Redesigning a nanobody against GrpE

The target was GrpE from Ligilactobacillus equi: MTDKYYRAEAEMANMTKRMKKEQEQILKYQGQDLIKEILPSLDNLNRALEIEVDDEASVQLKKGVEMVASGVENALKNHHVEKIASLGEKFDPTKHQAVQSVPVEDGQEADTIVQVFQDGYMLKDRVLRPAMVVVAQ

The starting nanobody, numbered sequentially along its chain, was: QVQLAETGGGLVQPGGARTLSCAASESILIMISLGWYRQAPGKPRELVAEIVGDVFTRYGDSLKGRFTISRDNAANTVNLQMNNLAPEDTALYYCNAKQRLRGRSYSYWGQGTQVTVSS

The two are predicted to dock like this:
């Protein structure tokens, strides 16, 4: 009787510890699903900035779009979401996805990222999505 | 070297429709823009349509909404739907892709496909 009681208490304590651990993980990465849903819109803002414009009204609109994109990136940083360092960096398969390779040019190290066609993002220490890149090999 | 191959040209009656397609030797995902240009005899090459990313499109002023550019990432093609064709649309149509690689801008061109609208 006494032994069964203490065994039940130990099992409950172990379950409580596991539940608390799970709760801590949920809170640590709170908002990751929302952030993942926002990233395609941020991609579209950055792609709009690649459109070349030459009239004054369009230049001013493009500057406004640039400020919005920067504001979103800053808000993400304030919530511990950061862009993965990519262009010019060494390829890291935990953070980058190579979608194509090109030959290394003179003076360039192998496995260097030479183009980023989609930015990657981390929430704290978790990769939310990898950067999609072209690598020199 | 990226290679582009256009198909879908030919002879069309006025008011007709035609779809041009451009196949690329490399993934179109790495291109910052994809486009169609045309050149009529004795005239400079002019923009017909351009798509940046998946959603941002622009068209040449003279086309009045008759043409639609689209991309098919699964088929690795960029397409041009042309409606209500007129003799002034007779031209050699070129596929274009632009890439930024190592901080440089590259522009790739196909050999072109002829569209001829009979009078």
């Amino acid at each position: 009787m006494t032994d069964k009681y203490y065994r039940a208490e130990a099992e409950m304590a172990n379950m409580t510890k596991r539940m608390k651990k799970e709760q801590e993980q949920i809170l640590k990465y709170q908002g990751q699903d929302l952030i993942k849903e926002i990233l395609p819109s941020l991609d579209n803002l950055n792609r709009a900035l690649e459109i070349e414009v030459d009239d004054e009204a369009s230049v001013q609109l493009k500057k406004g779009v640039e400020m919005v994109a920067s504001g979103v990136e800053n808000a993400l940083k304030n919530h511990h979401v950061e862009k993965i360092a990519s262009l010019g960096e060494k390829f890291d398969p935990t953070k980058h996805q190579a979608v194509q390779s090109v030959p290394v040019e003179d003076g360039q190290e192998a496995d260097t990222i030479v183009q980023v066609f989609q930015d990657g993002y981390m929430l704290k220490d978790r990769v939310l999505r990898p950067a999609m890149v072209v690598v020199a090999q | 070297q990226v290679q582009l191959a256009e198909t879908g040209g030919g002879l069309v009656q006025p008011g007709g429709a035609r779809t041009l397609s451009c196949a690329a030797s490399e993934s179109i995902l790495i291109m910052i823009s994809l486009g169609w240009y045309r050149q009529a005899p004795g005239k400079p090459r002019e923009l017909v349509a351009e798509i940046v990313g998946d959603v941002f499109t622009r068209y040449g002023d003279s086309l009045k909404g008759r043409f639609t550019i689209s991309r098919d990432n699964a088929a690795n093609t960029v397409n041009l739907q042309m409606n209500n064709l007129a003799p002034e649309d007779t031209a050699l149509y070129y596929c274009n892709a632009k890439q930024r690689l190592r901080g440089r801008s590259y522009s790739y061109w196909g050999q072109g496909t002829q569209v001829t609208v009979s009078s």

Every structure and binding verdict here was computed, not measured.

The first candidate made the swaps I32E and G53R, at binder positions that only grazed target E50 and R47, respectively. Scoring the pair suggested essentially unchanged predicted binding, so the starting design remained the current lead. R53 lay against target R47 and I51 and formed a salt bridge with target E50, but binder F56 lost target N44 and A48, perhaps cancelling the gain.

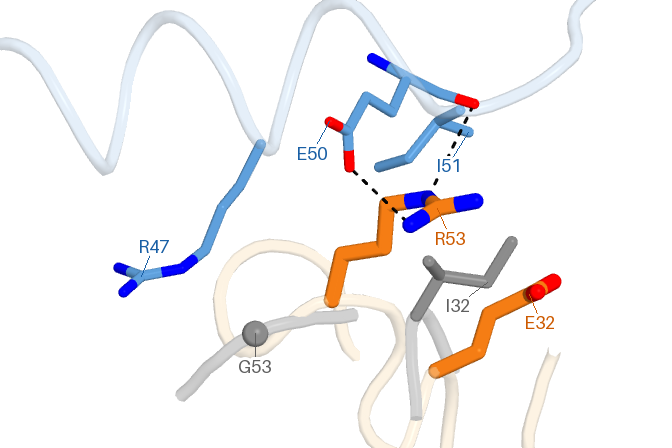
G53R and I32E near target R47, E50 and I51, with old side chains gray, new ones orange and target residues blue. In every panel, a dashed line is a polar contact in that particular model; some don't hold up in repeat predictions, and the text doesn't count them.

Next came Q99R, L101I and R102Q in CDR3. Q99 had hydrogen-bonded to target Q115, L101 had rested on target V102 and V114, and R102 had engaged target E105, Q108 and the backbones of P103 and V114. The trio was predicted to be very unfavorable for binding. No reliable complex emerged, though losing the arginine's salt bridge to E105 was a plausible cause.

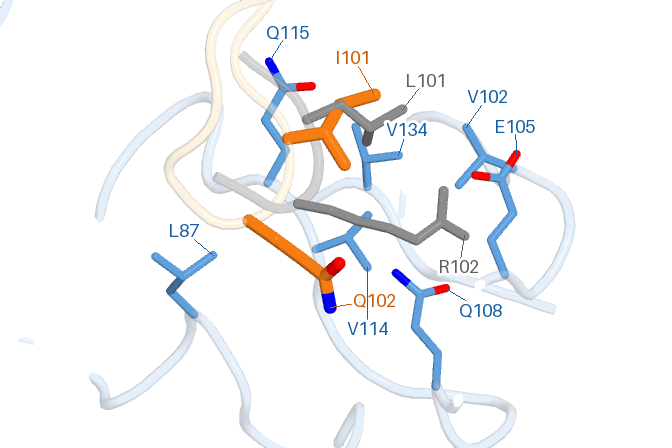
R102Q and L101I near target V102, E105, Q108 and V114.

E26S altered a hydrogen-bond partner of target Q100, while V52E and F56I changed CDR2 residues covering target R47 and I51. With these swaps, predicted binding suffered. The binder could not be placed with confidence; a charge beside the hydrophobic I51 may have been costly.

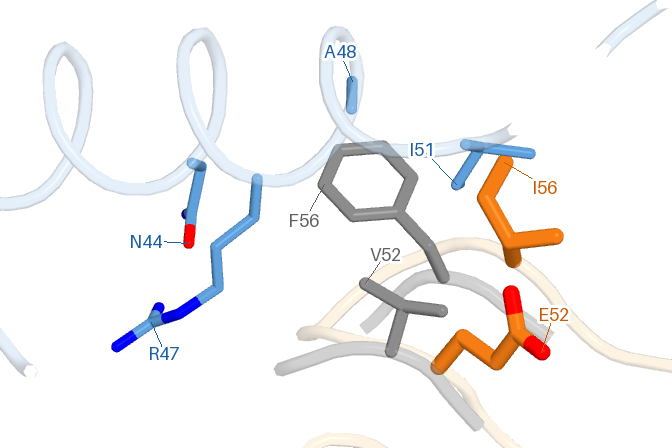
F56I and V52E near target N44, R47, A48 and I51.

D54E and S105R replaced two binder residues with no lasting target contact. Against the current lead, this candidate was modelled as stronger, and both swaps were kept. E54 stayed uninvolved, but R105 formed salt bridges with target E50 and E52 and hydrogen-bonded to the E50 backbone. Binder R100 also paired with target E50. Matching this acidic patch with positive charge probably explained the gain.

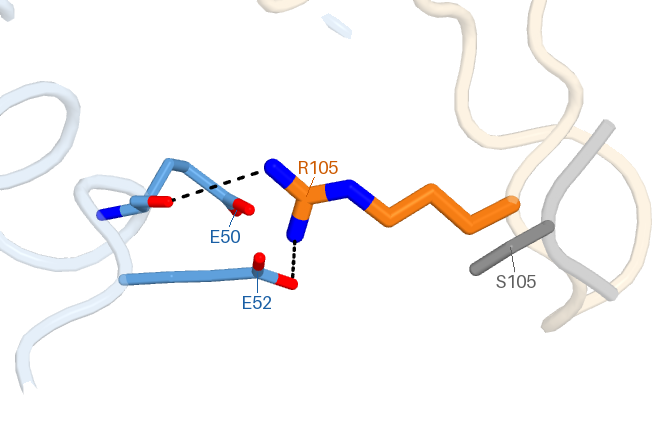
S105R near target E50 and E52.

L29G, I30D and R100Y followed. L29 had leaned on target F117, I30 on target V99 and Q100, and R100 had contacted target E50 and Q115. The variant's predicted affinity sank far below the current lead's. It gave no trustworthy pose, but stripping hydrophobic side chains from CDR1 and removing a salt bridge could each have hurt.

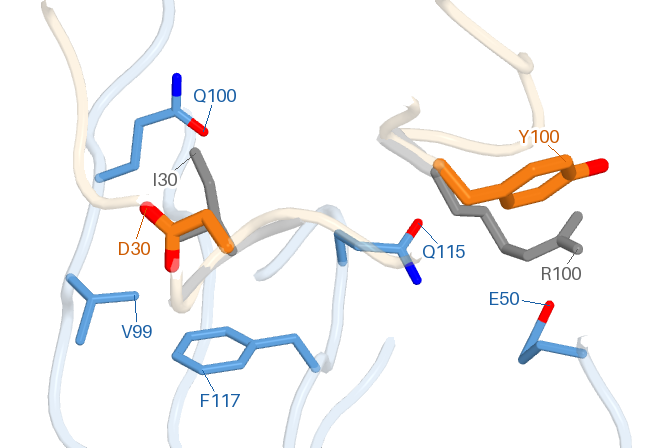
R100Y and I30D, laid onto the earlier design's pose, near target E50, V99, Q100 and Q115.

L101V, R102S and R105N shortened CDR3 side chains that had reached target V102 and V134, target E105, and target E50 and E52, respectively. Here computed binding went down sharply. The docking was uncertain, although removing two arginines that faced acidic residues seemed the likeliest problem.

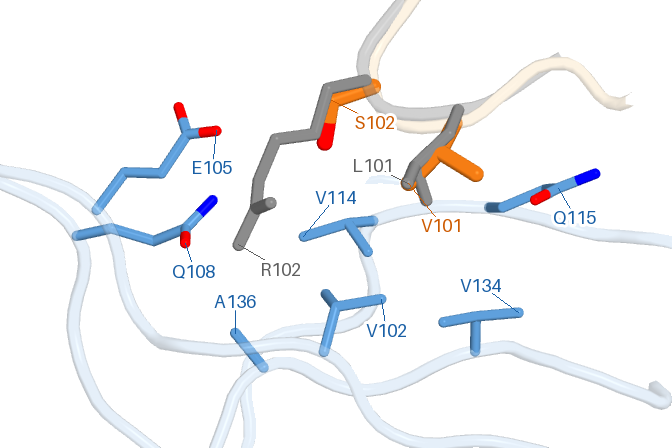
R102S and L101V near target V102, E105, V114 and V134.

L29Y and V55I enlarged one binder residue resting on target F117 and another brushing target N44. Scoring suggested about the same predicted binding, and the current lead stayed. Y29 covered target F117 and M132, and I55 settled against N44, but the extra packing apparently added little.

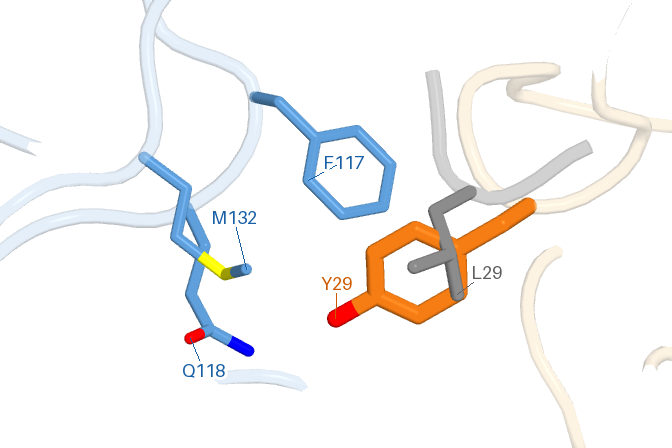
L29Y near target F117, Q118 and M132.

E26Q changed a residue now barely reaching target Q100, and R102M replaced the arginine bonded to target P103, E105 and Q108. The pair was computed to be unfavorable for binding. Q26 hydrogen-bonded to Q100, while M102 kept only the packing and backbone hydrogen bond with target V114. Methionine could evidently mimic the arginine's hydrocarbon stem but not its charged tip.

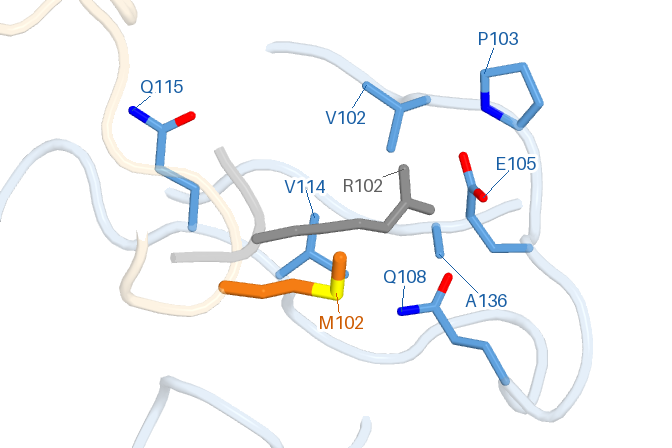
R102M near target P103, E105, Q108 and V114.

G53D and R102E put acids where the binder had skimmed target R47 and paired with target E105. On this combination, predicted binding suffered badly. No dependable structure resulted, but E102 would be expected to repel the glutamate that arginine had attracted.

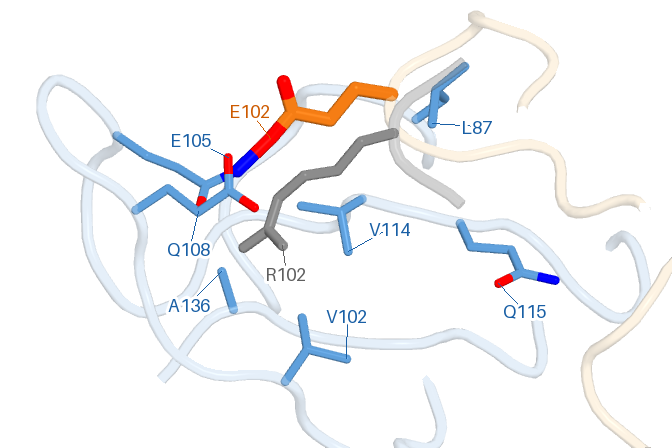
R102E near target E105, Q108 and V114.

L29Y and V55I returned, beside target F117 and N44, together with Q99R at a residue then hydrogen-bonded to target Q100. Compared with the current lead, this was predicted to be stronger, and all three were carried forward. Y29 and I55 lay against F117 and N44, while R99 hydrogen-bonded to both target Q100 and Q115. Since the other two swaps had been neutral alone, the gain pointed to Q99R, whose long side chain and multiple donors probably suited bridging the glutamines.

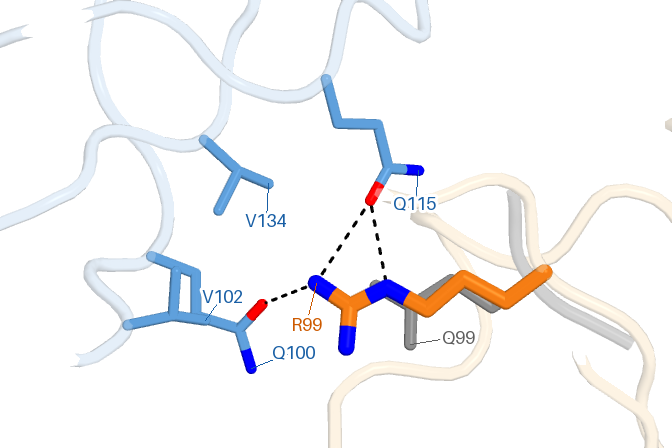
Q99R near target Q100, V102, Q115 and V134.

S33I and E50V changed binder residues without steady target contacts, and V52A trimmed one touching target I51. The variant's expected affinity stayed roughly level, so it was set aside. I33 met target E50, A52 kept I51, and binder R58 gained target I51, V53 and D54. However, binder I55 lost target N44 and binder F56 lost target R47 and I51, possibly an even trade.

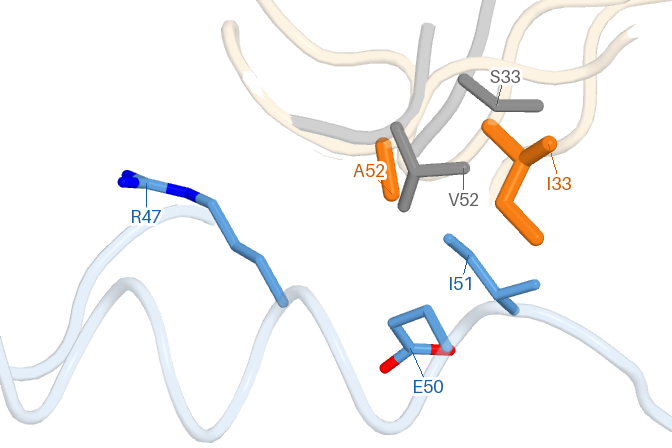
V52A and S33I near target R47, E50 and I51.

Binder swaps E50V and V52A were then combined with F56V, removing a ring that had spanned target N44, R47, A48 and I51. Predicted binding went up, and this became the current lead. V50 and A52 both met target I51, A52 also touched R47, and V56 held N44 and A48. Binder R58 lay along target I51 and V53 and formed a salt bridge with target D55. Smaller nonpolar side chains may have let CDR2 fit the helix better, though no single swap was isolated.

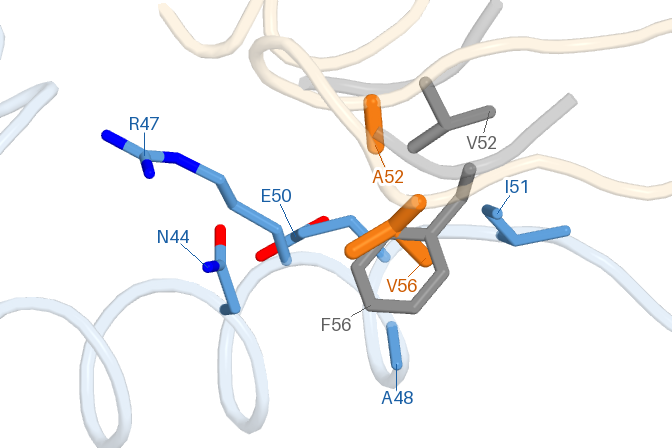
F56V and V52A near target N44, R47, A48 and I51.

V56P, L101M and R102L altered the binder's contacts with target N44 and A48, with V114, and with the loop around E105, respectively. Scoring suggested much poorer predicted binding. M101 and L102 still touched V114, but P56 left the target and the arginine's polar side-chain contacts vanished. Either loss could have mattered.

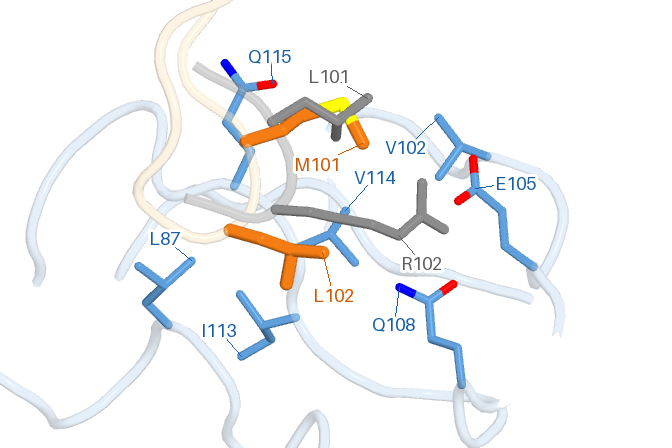
R102L and L101M near target E105, Q108 and V114.

G53T, R58L and K98Y came together. G53 and K98 had only grazed target R47 and E52, whereas R58 had gripped the target loop from I51 to D55. The set was predicted to be unfavorable for binding. T53 gained a hydrogen bond to target N44, Y98 found no steady partner, and L58 kept only target I51. Losing the salt bridge to D55 and the bond to the target E52 backbone probably outweighed the gain.

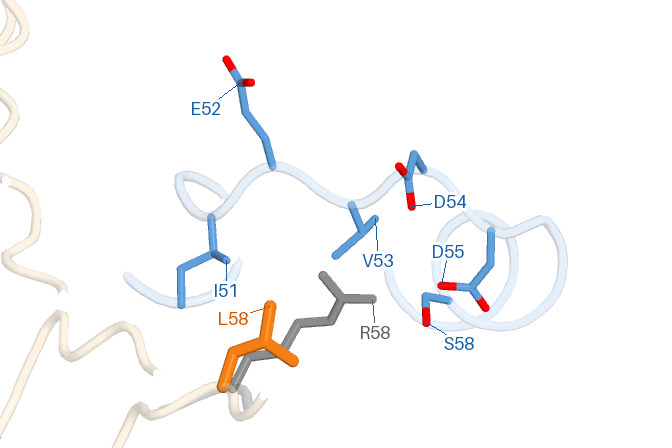
R58L near target I51, E52, V53 and D55.

G53I and G103M filled out glycines lying close to target R47 and V114, while I55L reshaped a contact with target N44. With these changes, modelled binding suffered greatly. I53 reached target N44 and R47 and M103 reached target L87, but binder L55 and V56 lost N44, and binder V50 lost target I51. Bulk in place of glycine may have distorted the binder's loops.

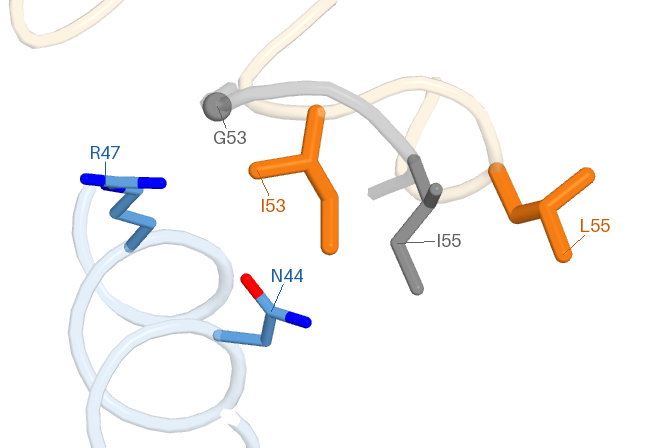
G53I and I55L near target N44 and R47.

L101Y and R105I replaced a leucine on target V114 and the arginine bridging target E50 and E52. Against the current lead, predicted binding was far weaker. Y101 covered target V102 and V114, but I105 made no lasting contact. A new salt bridge from binder K98 to target E52 apparently could not compensate.

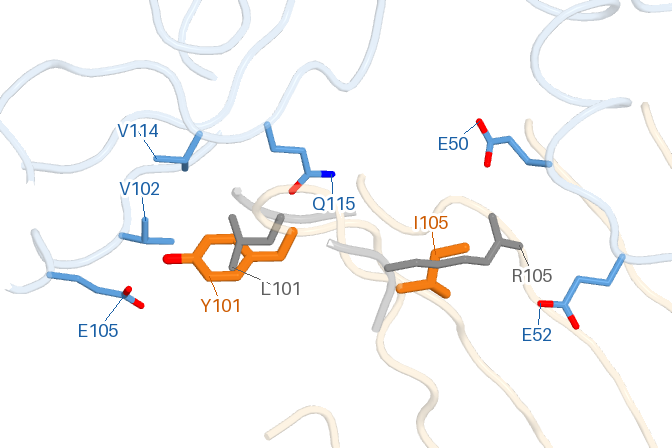
L101Y and R105I near target E50, E52, V102 and V114.

Y29I, V50W and R102T changed the binder's partners for target F117, I51 and E105, respectively. The variant's computed affinity fell far below the current lead's. Without a credible pose the cause stayed open, although crowding by tryptophan and loss of the arginine were both plausible.

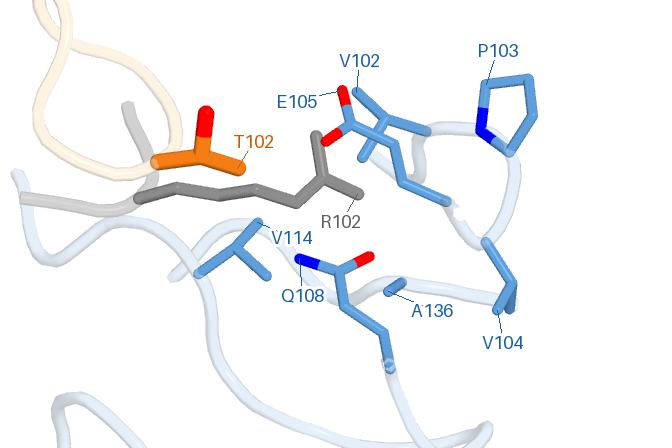
R102T near target P103, E105, Q108 and V114.

The best design overall carried L29Y, E50V, V52A, D54E, V55I, F56V, Q99R and S105R, and was predicted to bind far better than the start: QVQLAETGGGLVQPGGARTLSCAASESIYIMISLGWYRQAPGKPRELVAVIAGEIVTRYGDSLKGRFTISRDNAANTVNLQMNNLAPEDTALYYCNAKRRLRGRRYSYWGQGTQVTVSS

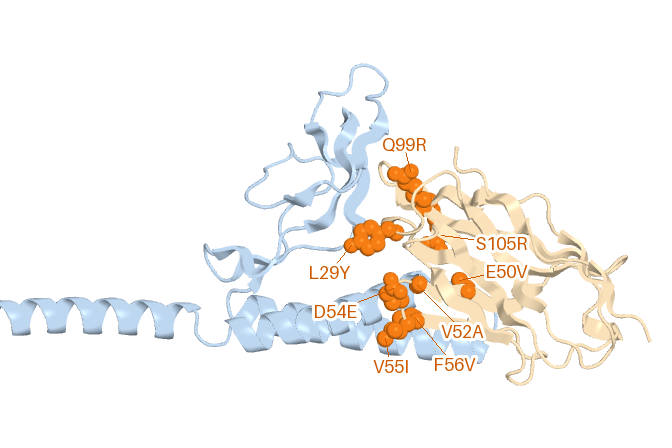
The final complex, with the target pale blue, the binder pale orange and side chains that differ from the start as orange spheres.

The predictions favored arginines facing this target's acidic and polar patches: binder R102 at target E105, Q108 and the nearby backbone, binder R100 and R105 at the target E50 and E52 patch, binder R58 at target D55, and binder R99 between target Q100 and Q115. Every candidate lacking R102 fared worse, although each carried other swaps too. They also favored hydrophobic side chains at binder 29 and 30 against target F117, and compact nonpolar ones at binder 50, 52, 55 and 56 along target N44, R47, A48 and I51. They argued against combinations that traded those arginines for neutral or acidic residues, stripped the CDR1 packing, or brought acids, proline or much extra bulk into the CDR2 contact face.